Nanobody mutations against a bacterial DUF4258 domain-containing protein

The surface covered by the starting nanobody was a largely uncharged patch of strands and loops on a bacterial DUF4258 domain-containing protein. All structures and binding outcomes described here were computed, and none came from an experiment.

Target sequence: MREVPNQIISLVKDHQVLFSAKARHQLDTGIFDSDDLIHSVLYGQVVKKERDEERAFHYKYTIIGPARSGITIYSCGKIVNLLEKAYFIITFHETR

Starting nanobody: EVQLVESGGGLVQAGGSLRLSCVASGITDVSYSRAWYRQPPGNERDWVATIWKDLTFYADSVKGRFTVSRDNAKNTLYLQMNSLEPEDTATYYCWDSGSKIWGQGTLVTVSS

Residues are numbered sequentially along each chain, without an antibody numbering scheme. The nanobody's CDR2 lay across target Gly44, Gln45, Ile64 to Pro66 and Thr72, reaching Met1 and Thr95 at the chain ends. Its framework met target His39, Tyr43, Pro66, Ser69 and Gly70. Each step mutated the running best, initially this starting design, and was compared with it.

Step 1. W52P replaced a CDR2 tryptophan that packed against target Ile64, Thr72 and Thr95 and hydrogen-bonded to Thr95. The variant was predicted to bind more tightly and became the running best. Proline touched only target Thr72, and some framework contacts disappeared, but nanobody Ser31, Tyr32 and Ser33 gained hydrogen bonds to target Arg96, Ser33 through a backbone-to-backbone pairing. Removing the bulky ring may have let CDR1 settle against the target's C-terminus.

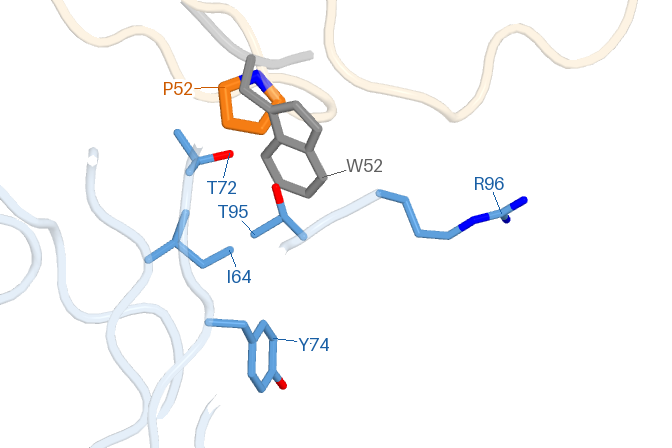
W52P near target Ile64, Thr72, Thr95 and Arg96, with the old side chain gray, the new one orange and target residues blue. Here and below, any dashes link polar atoms that lie close in one sampled model; the text goes by what most predictions agree on, which may be fewer bonds.

Step 2. D29E/Y32Q altered two CDR1 contacts with target Arg96: the salt bridge from Asp29, and the hydrogen bond and packing from Tyr32. The pair was expected to hurt badly, and no reliable binding pose emerged. Glutamate keeps the charge and glutamine can still hydrogen-bond, so reach and shape may have mattered, though neither mutation could be blamed individually.

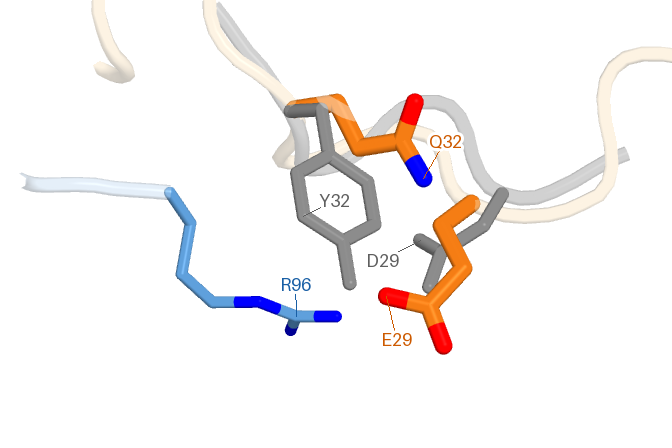
D29E/Y32Q laid onto the earlier design's pose, beside target Arg96.

Step 3. L55V shortened a CDR2 leucine that rested on target Met1 and Ile64. Binding was predicted to be much weaker. Valine kept the Met1 contact but lost Ile64, which nanobody Pro52 now touched. The position probably needed a side chain long enough to reach that hydrophobic strand residue.

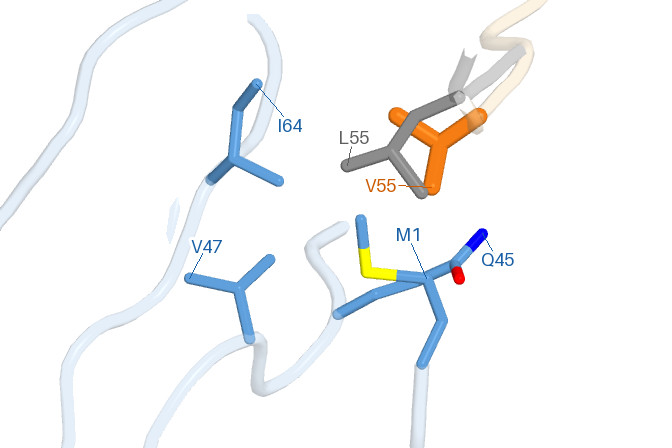
L55V with target Met1, Gln45, Val47 and Ile64.

Step 4. T50I changed a CDR2 threonine that hydrogen-bonded to the backbone of target Gly70 and packed against Thr72. It was predicted to be strongly deleterious, and the complex could not be modelled with confidence. Isoleucine retains threonine's branching but is larger and has no hydroxyl, so it could not have supplied that hydrogen bond.

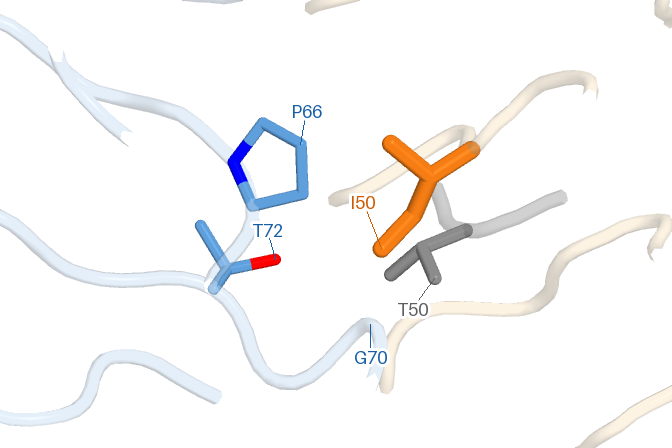
T50I with target Pro66, Gly70 and Thr72.

Step 5. F57L replaced the CDR2 ring that covered target Gly44, Gln45, Ile64, Gly65, Pro66 and Thr72. The variant was predicted to bind far more weakly. Leucine no longer reached Pro66 or Thr72, and nanobody Thr50 lost its bond to target Gly70. New contacts from nanobody Leu55 to target Val47 and from nanobody Asp60 to target Tyr43 did not compensate. Glycines leave the backbone exposed, and a flat ring likely covered that surface better.

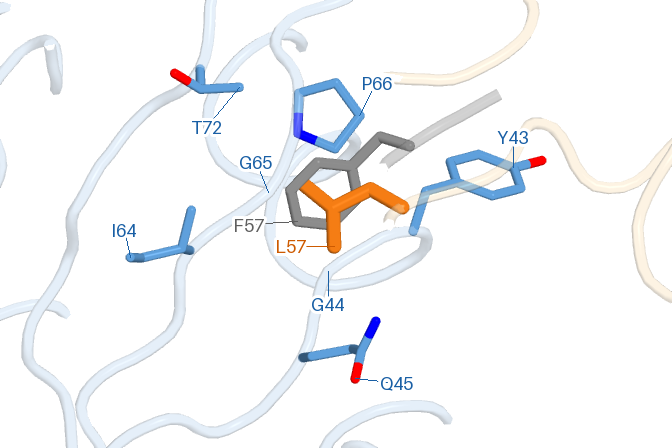
F57L with target Gly44, Gln45, Ile64, Gly65, Pro66 and Thr72.

Step 6. D29Y/S97T changed both the CDR1 aspartate paired with target Arg96 and a CDR3 serine that only grazed that arginine. Together they were expected to hurt severely, leaving no dependable pose. Loss of the salt bridge was a plausible cause, but the added methyl group at position 97 was not tested separately.

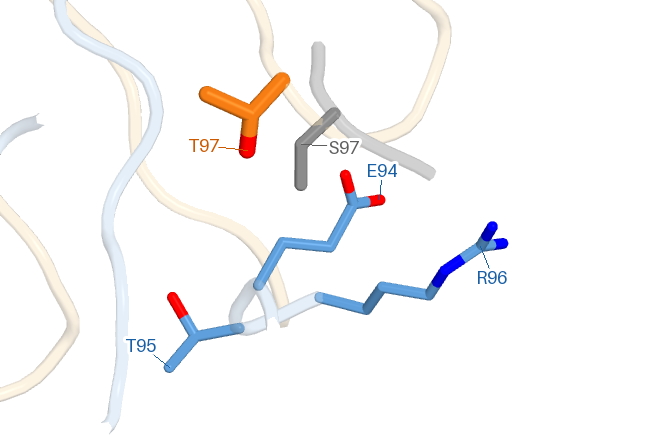
S97T with target Glu94, Thr95 and Arg96.

Step 7. S31N/S33K enlarged two CDR1 serines. Ser31 hydrogen-bonded to target Arg96, while Ser33 bonded to its backbone, including through the main-chain pairing. The prediction was for much weaker binding, with no convincing placement of the nanobody. A long, positive lysine may have crowded the target's C-terminus, although the asparagine could also have contributed.

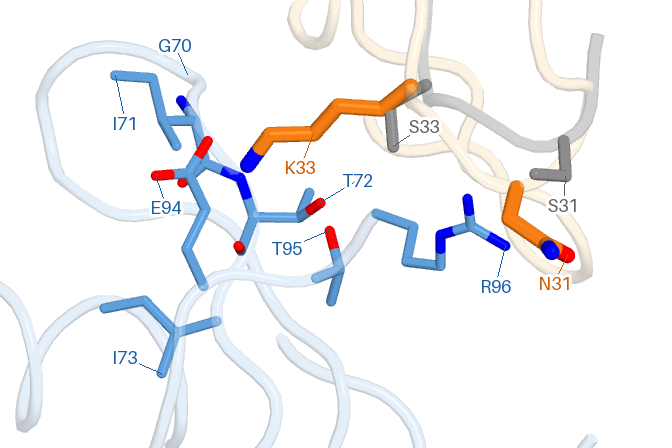
S31N/S33K laid onto the earlier design's pose, near target Gly70 to Ile73 and Glu94 to Arg96.

Step 8. L55F put an aromatic ring in place of the leucine touching target Met1 and Ile64. This was predicted to be about neutral, and leucine was retained. Phenylalanine kept Ile64 and exchanged Met1 for target Arg2, Gln45 and Val47, while nanobody Pro52 also reached Ile64. Taken with step 3, this suggested that the site had room for a larger hydrophobe, but that the wider contact added little.

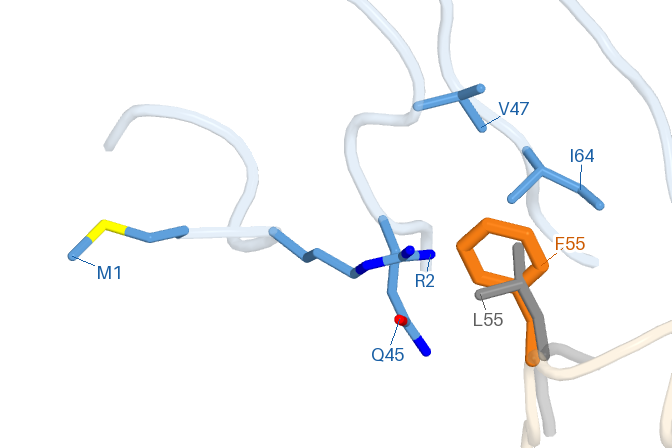
L55F with target Met1, Arg2, Gln45, Val47 and Ile64.

Step 9. K53G/T56Q changed two CDR2 residues: Lys53, which had no lasting target contact, and Thr56, whose backbone hydrogen-bonded to target Gln45. The pair was predicted to be beneficial and was carried into the running best. Gly53 made no steady contact either, and Gln56 only brushed target Gln45, so the contacts did not explain the gain. Glycine might have eased the turn following nanobody Pro52, but the two mutations were never separated.

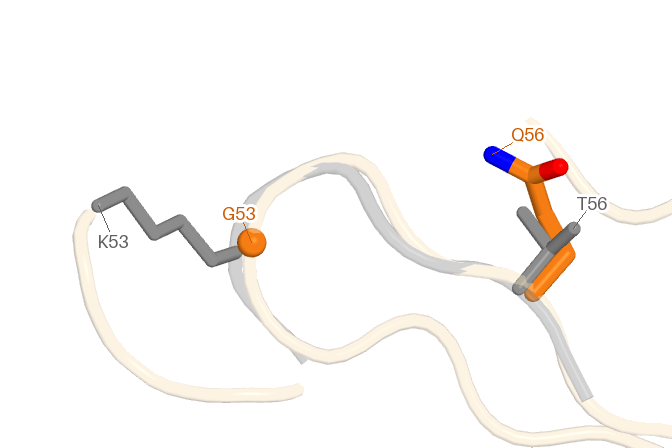
K53G/T56Q, with no target residue close enough to be drawn.

Step 10. P52D introduced a negative charge where proline packed against target Thr72. It was expected to hurt considerably. Aspartate hydrogen-bonded to target Thr72 and Thr95, and the backbone of nanobody Gln56 bonded to target Gln45, but nanobody Ser33 lost a bond to the target's Arg96 backbone. The new bonds may not have repaid the cost of partly burying a carboxylate and giving up proline's rigidity.

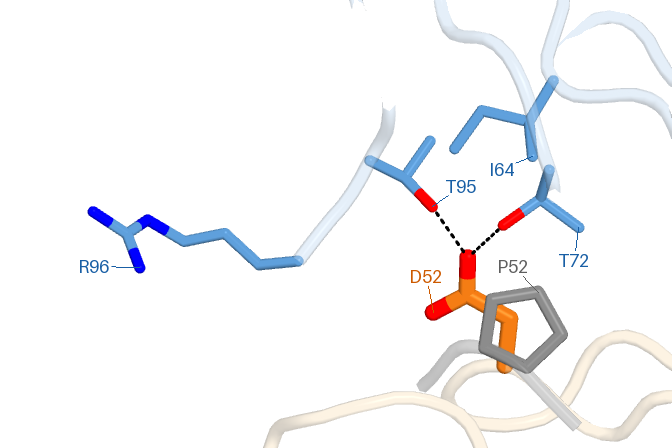
P52D with target Ile64, Thr72, Thr95 and Arg96.

Step 11. Y32N/S97N replaced the CDR1 tyrosine that bonded to and packed against target Arg96, along with the CDR3 serine that skimmed it. Predicted binding was essentially unchanged, and the pair was not kept. Asn32 hardly reached the arginine, whereas Asn97 packed against it and hydrogen-bonded to target Glu94 and the backbones of Thr95 and Arg96. A gain in CDR3 may have offset a loss in CDR1.

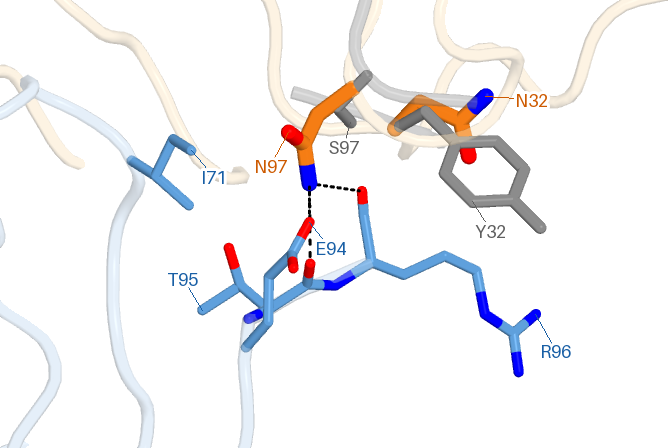
Y32N/S97N with target Ile71, Glu94, Thr95 and Arg96.

Step 12. Y32R/T50K placed positive charges at the tyrosine contacting target Arg96 and the threonine contacting target Gly70 and Thr72. The variant was predicted to bind much more weakly and had no trustworthy pose. Arginine could have repelled target Arg96, and lysine could have been too long for the threonine's site. Either might have been sufficient.

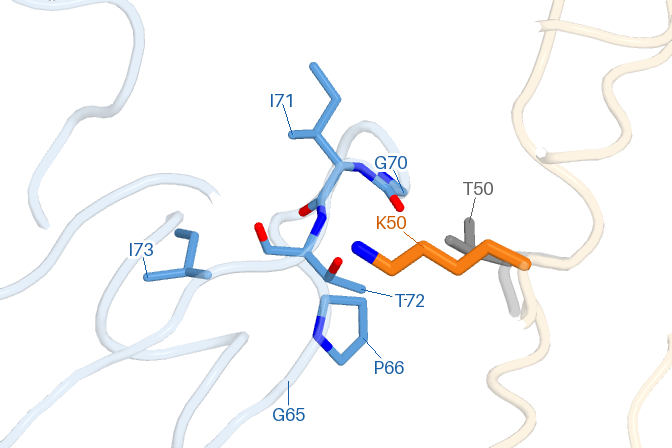
T50K laid onto the earlier design's pose, near target Gly65, Pro66 and Gly70 to Ile73.

Step 13. T50L/L55K exchanged the threonine bonded to target Gly70 for a hydrophobe, and the leucine on target Met1 and Ile64 for a charged residue. The combination was predicted to be highly deleterious, and its pose was uncertain. Both mutations appeared to mismatch their surroundings, one removing a backbone's hydrogen-bond partner and the other bringing charge to a nonpolar patch, but their effects could not be told apart.

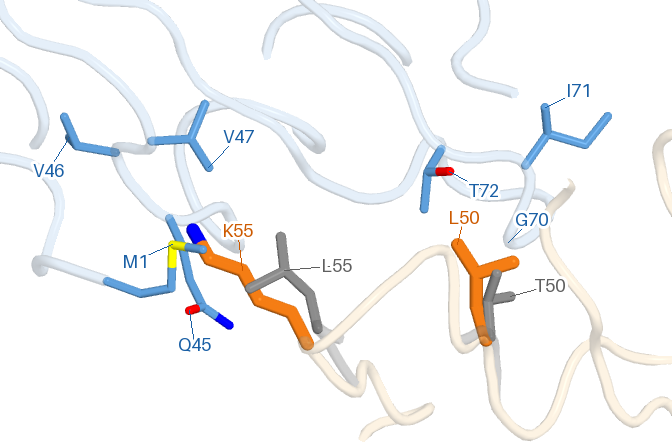
T50L/L55K laid onto the earlier design's pose, near target Met1, Gln45, Val47, Gly70 and Thr72.

Step 14. T50I was applied again, now alongside nanobody Gly53 and Gln56, at the threonine that bonded to target Gly70 and touched Thr72. It was expected to hurt, though less severely than in step 4. This time a pose was obtained, with isoleucine packing against target Thr72 but making no bond to Gly70. That supported the inference that the hydroxyl mattered and packing could not replace it.

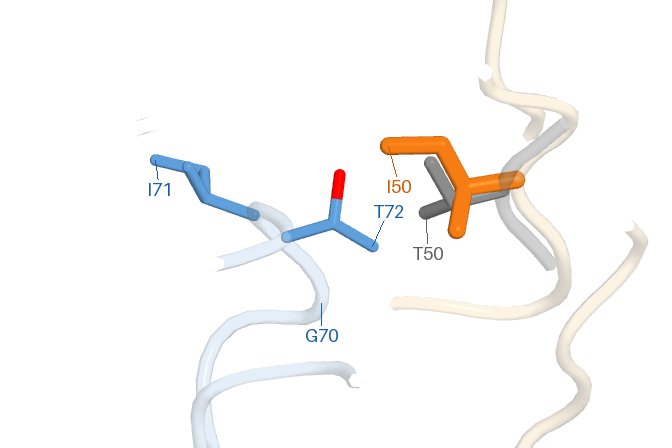
T50I with target Gly70, Ile71 and Thr72.

Step 15. P52R put a long, charged side chain in place of the proline on target Thr72. Far weaker binding was predicted, and no credible complex formed in the model. Arginine would have restored bulk and added positive charge near target Arg96. With tryptophan and aspartate also trailing proline, the position seemed to prefer something compact and uncharged.

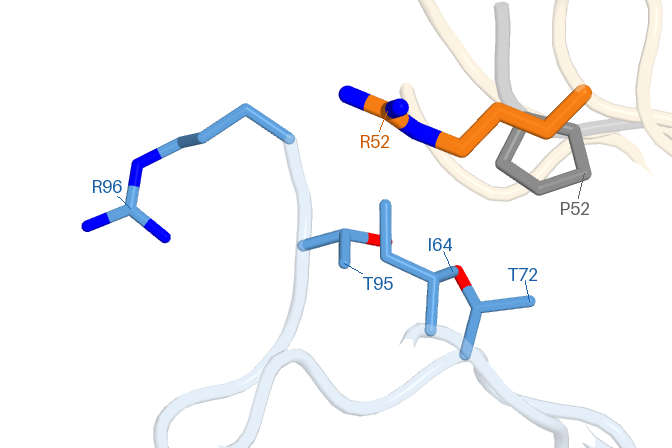
P52R with target Ile64, Thr72, Thr95 and Arg96.

Step 16. T50E/F57R introduced charges at the threonine bonded to target Gly70 and the phenylalanine spread over the neighbouring glycine-rich patch. The pair was expected to hurt greatly, and the binding mode was left unresolved. Glutamate cannot normally donate a hydrogen bond as a hydroxyl does, and arginine was probably a poor substitute for a nonpolar ring. Their separate contributions remained unknown.

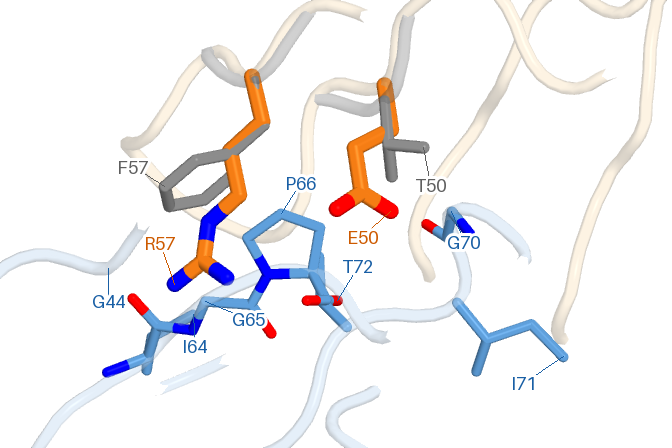
T50E/F57R laid onto the earlier design's pose, near target Gly44, Ile64 to Pro66 and Gly70 to Thr72.

Step 17. R34M replaced a CDR1 arginine that had no persistent contact with the target. The variant was predicted to bind more weakly. Methionine made no lasting contact either, so the interface offered no direct explanation. The arginine may have supported the loop's shape or contributed through its charge.

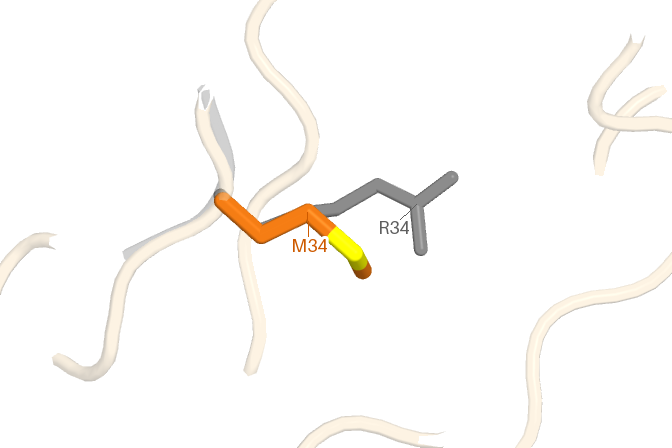
R34M, with no target residue near enough to be shown.

Step 18. P52R/K100Q changed the proline on target Thr72 and the CDR3 lysine that formed a salt bridge with target Glu94. This was predicted to be strongly deleterious, with no well-defined pose. Glutamine could not preserve the charge pairing, but P52R alone had done comparable damage in step 15, so the result said little about Lys100.

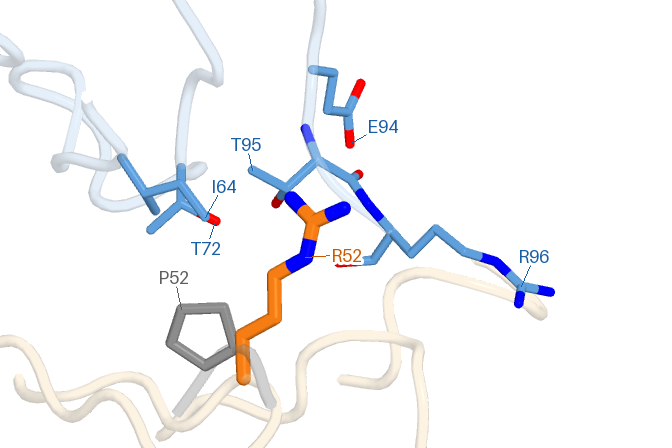
P52R laid onto the earlier design's pose, near target Ile64, Thr72 and Glu94 to Arg96.

Step 19. F57Q/S97F removed the ring lying over target Gly44, Gly65, Pro66 and their neighbours, and added one at the serine grazing target Arg96. The variant was predicted to bind far more weakly and could not be placed reliably. Losing the ring at position 57 was a likely cause, given step 5, although crowding at position 97 could not be excluded.

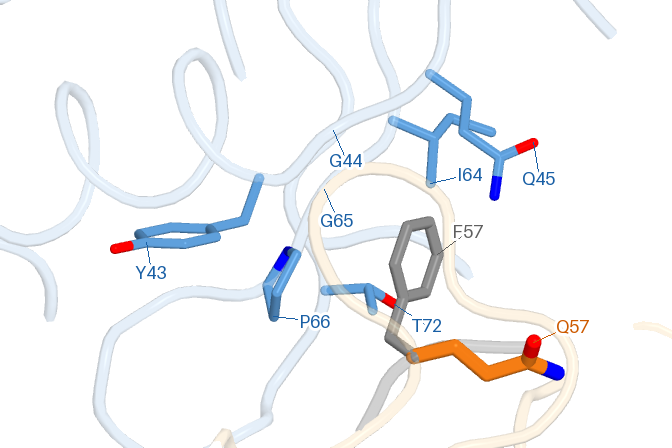
F57Q laid onto the earlier design's pose, near target Gly44, Gln45, Ile64 to Pro66 and Thr72.

The best design overall carried W52P/K53G/T56Q, from steps 1 and 9. It was predicted to bind much more tightly than the starting nanobody, and its interface was modelled with confidence.

Final nanobody: EVQLVESGGGLVQAGGSLRLSCVASGITDVSYSRAWYRQPPGNERDWVATIPGDLQFYADSVKGRFTVSRDNAKNTLYLQMNSLEPEDTATYYCWDSGSKIWGQGTLVTVSS

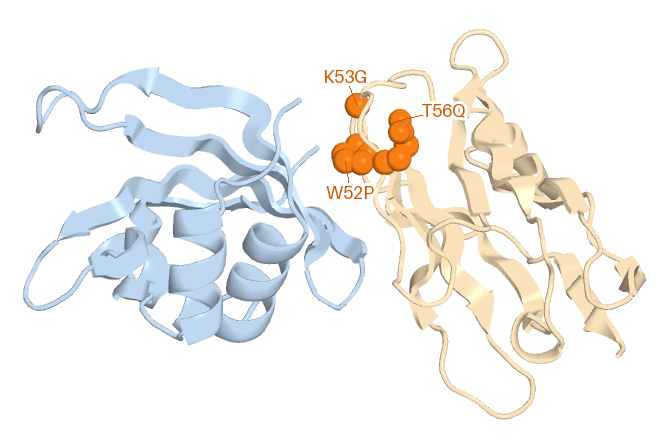
The final complex, with the target pale blue, the nanobody pale orange and the side chains that differ from the start as orange spheres.

Against this target, the predictions favored a CDR2 fitted closely to the strands. That meant an aromatic Phe57 over the target's glycines and Pro66, leucine or phenylalanine at 55 to reach target Ile64, a Thr50 hydroxyl for the target's Gly70 backbone, and a compact Pro52 against target Thr72. Gly53 and Gln56 were favored as a pair, for reasons the contacts left open. Framework Tyr37 and Trp47, never mutated, met target Ser69, with Trp47 also covering Pro66 and Gly70.

The favored designs also held the target's C-terminus with polar groups. Nanobody Asp29, Ser31, Tyr32 and Ser33 surrounded target Arg96, and nanobody Lys100 paired with target Glu94. None of these was mutated alone, and Tyr32 could be traded for asparagine at no predicted cost when Asn97 came with it. The predictions argued against losing the hydroxyl at 50, placing bulk or charge at 52, shortening 55, giving up the ring at 57, or assuming that a residue without target contacts, such as nanobody Arg34, was free to change.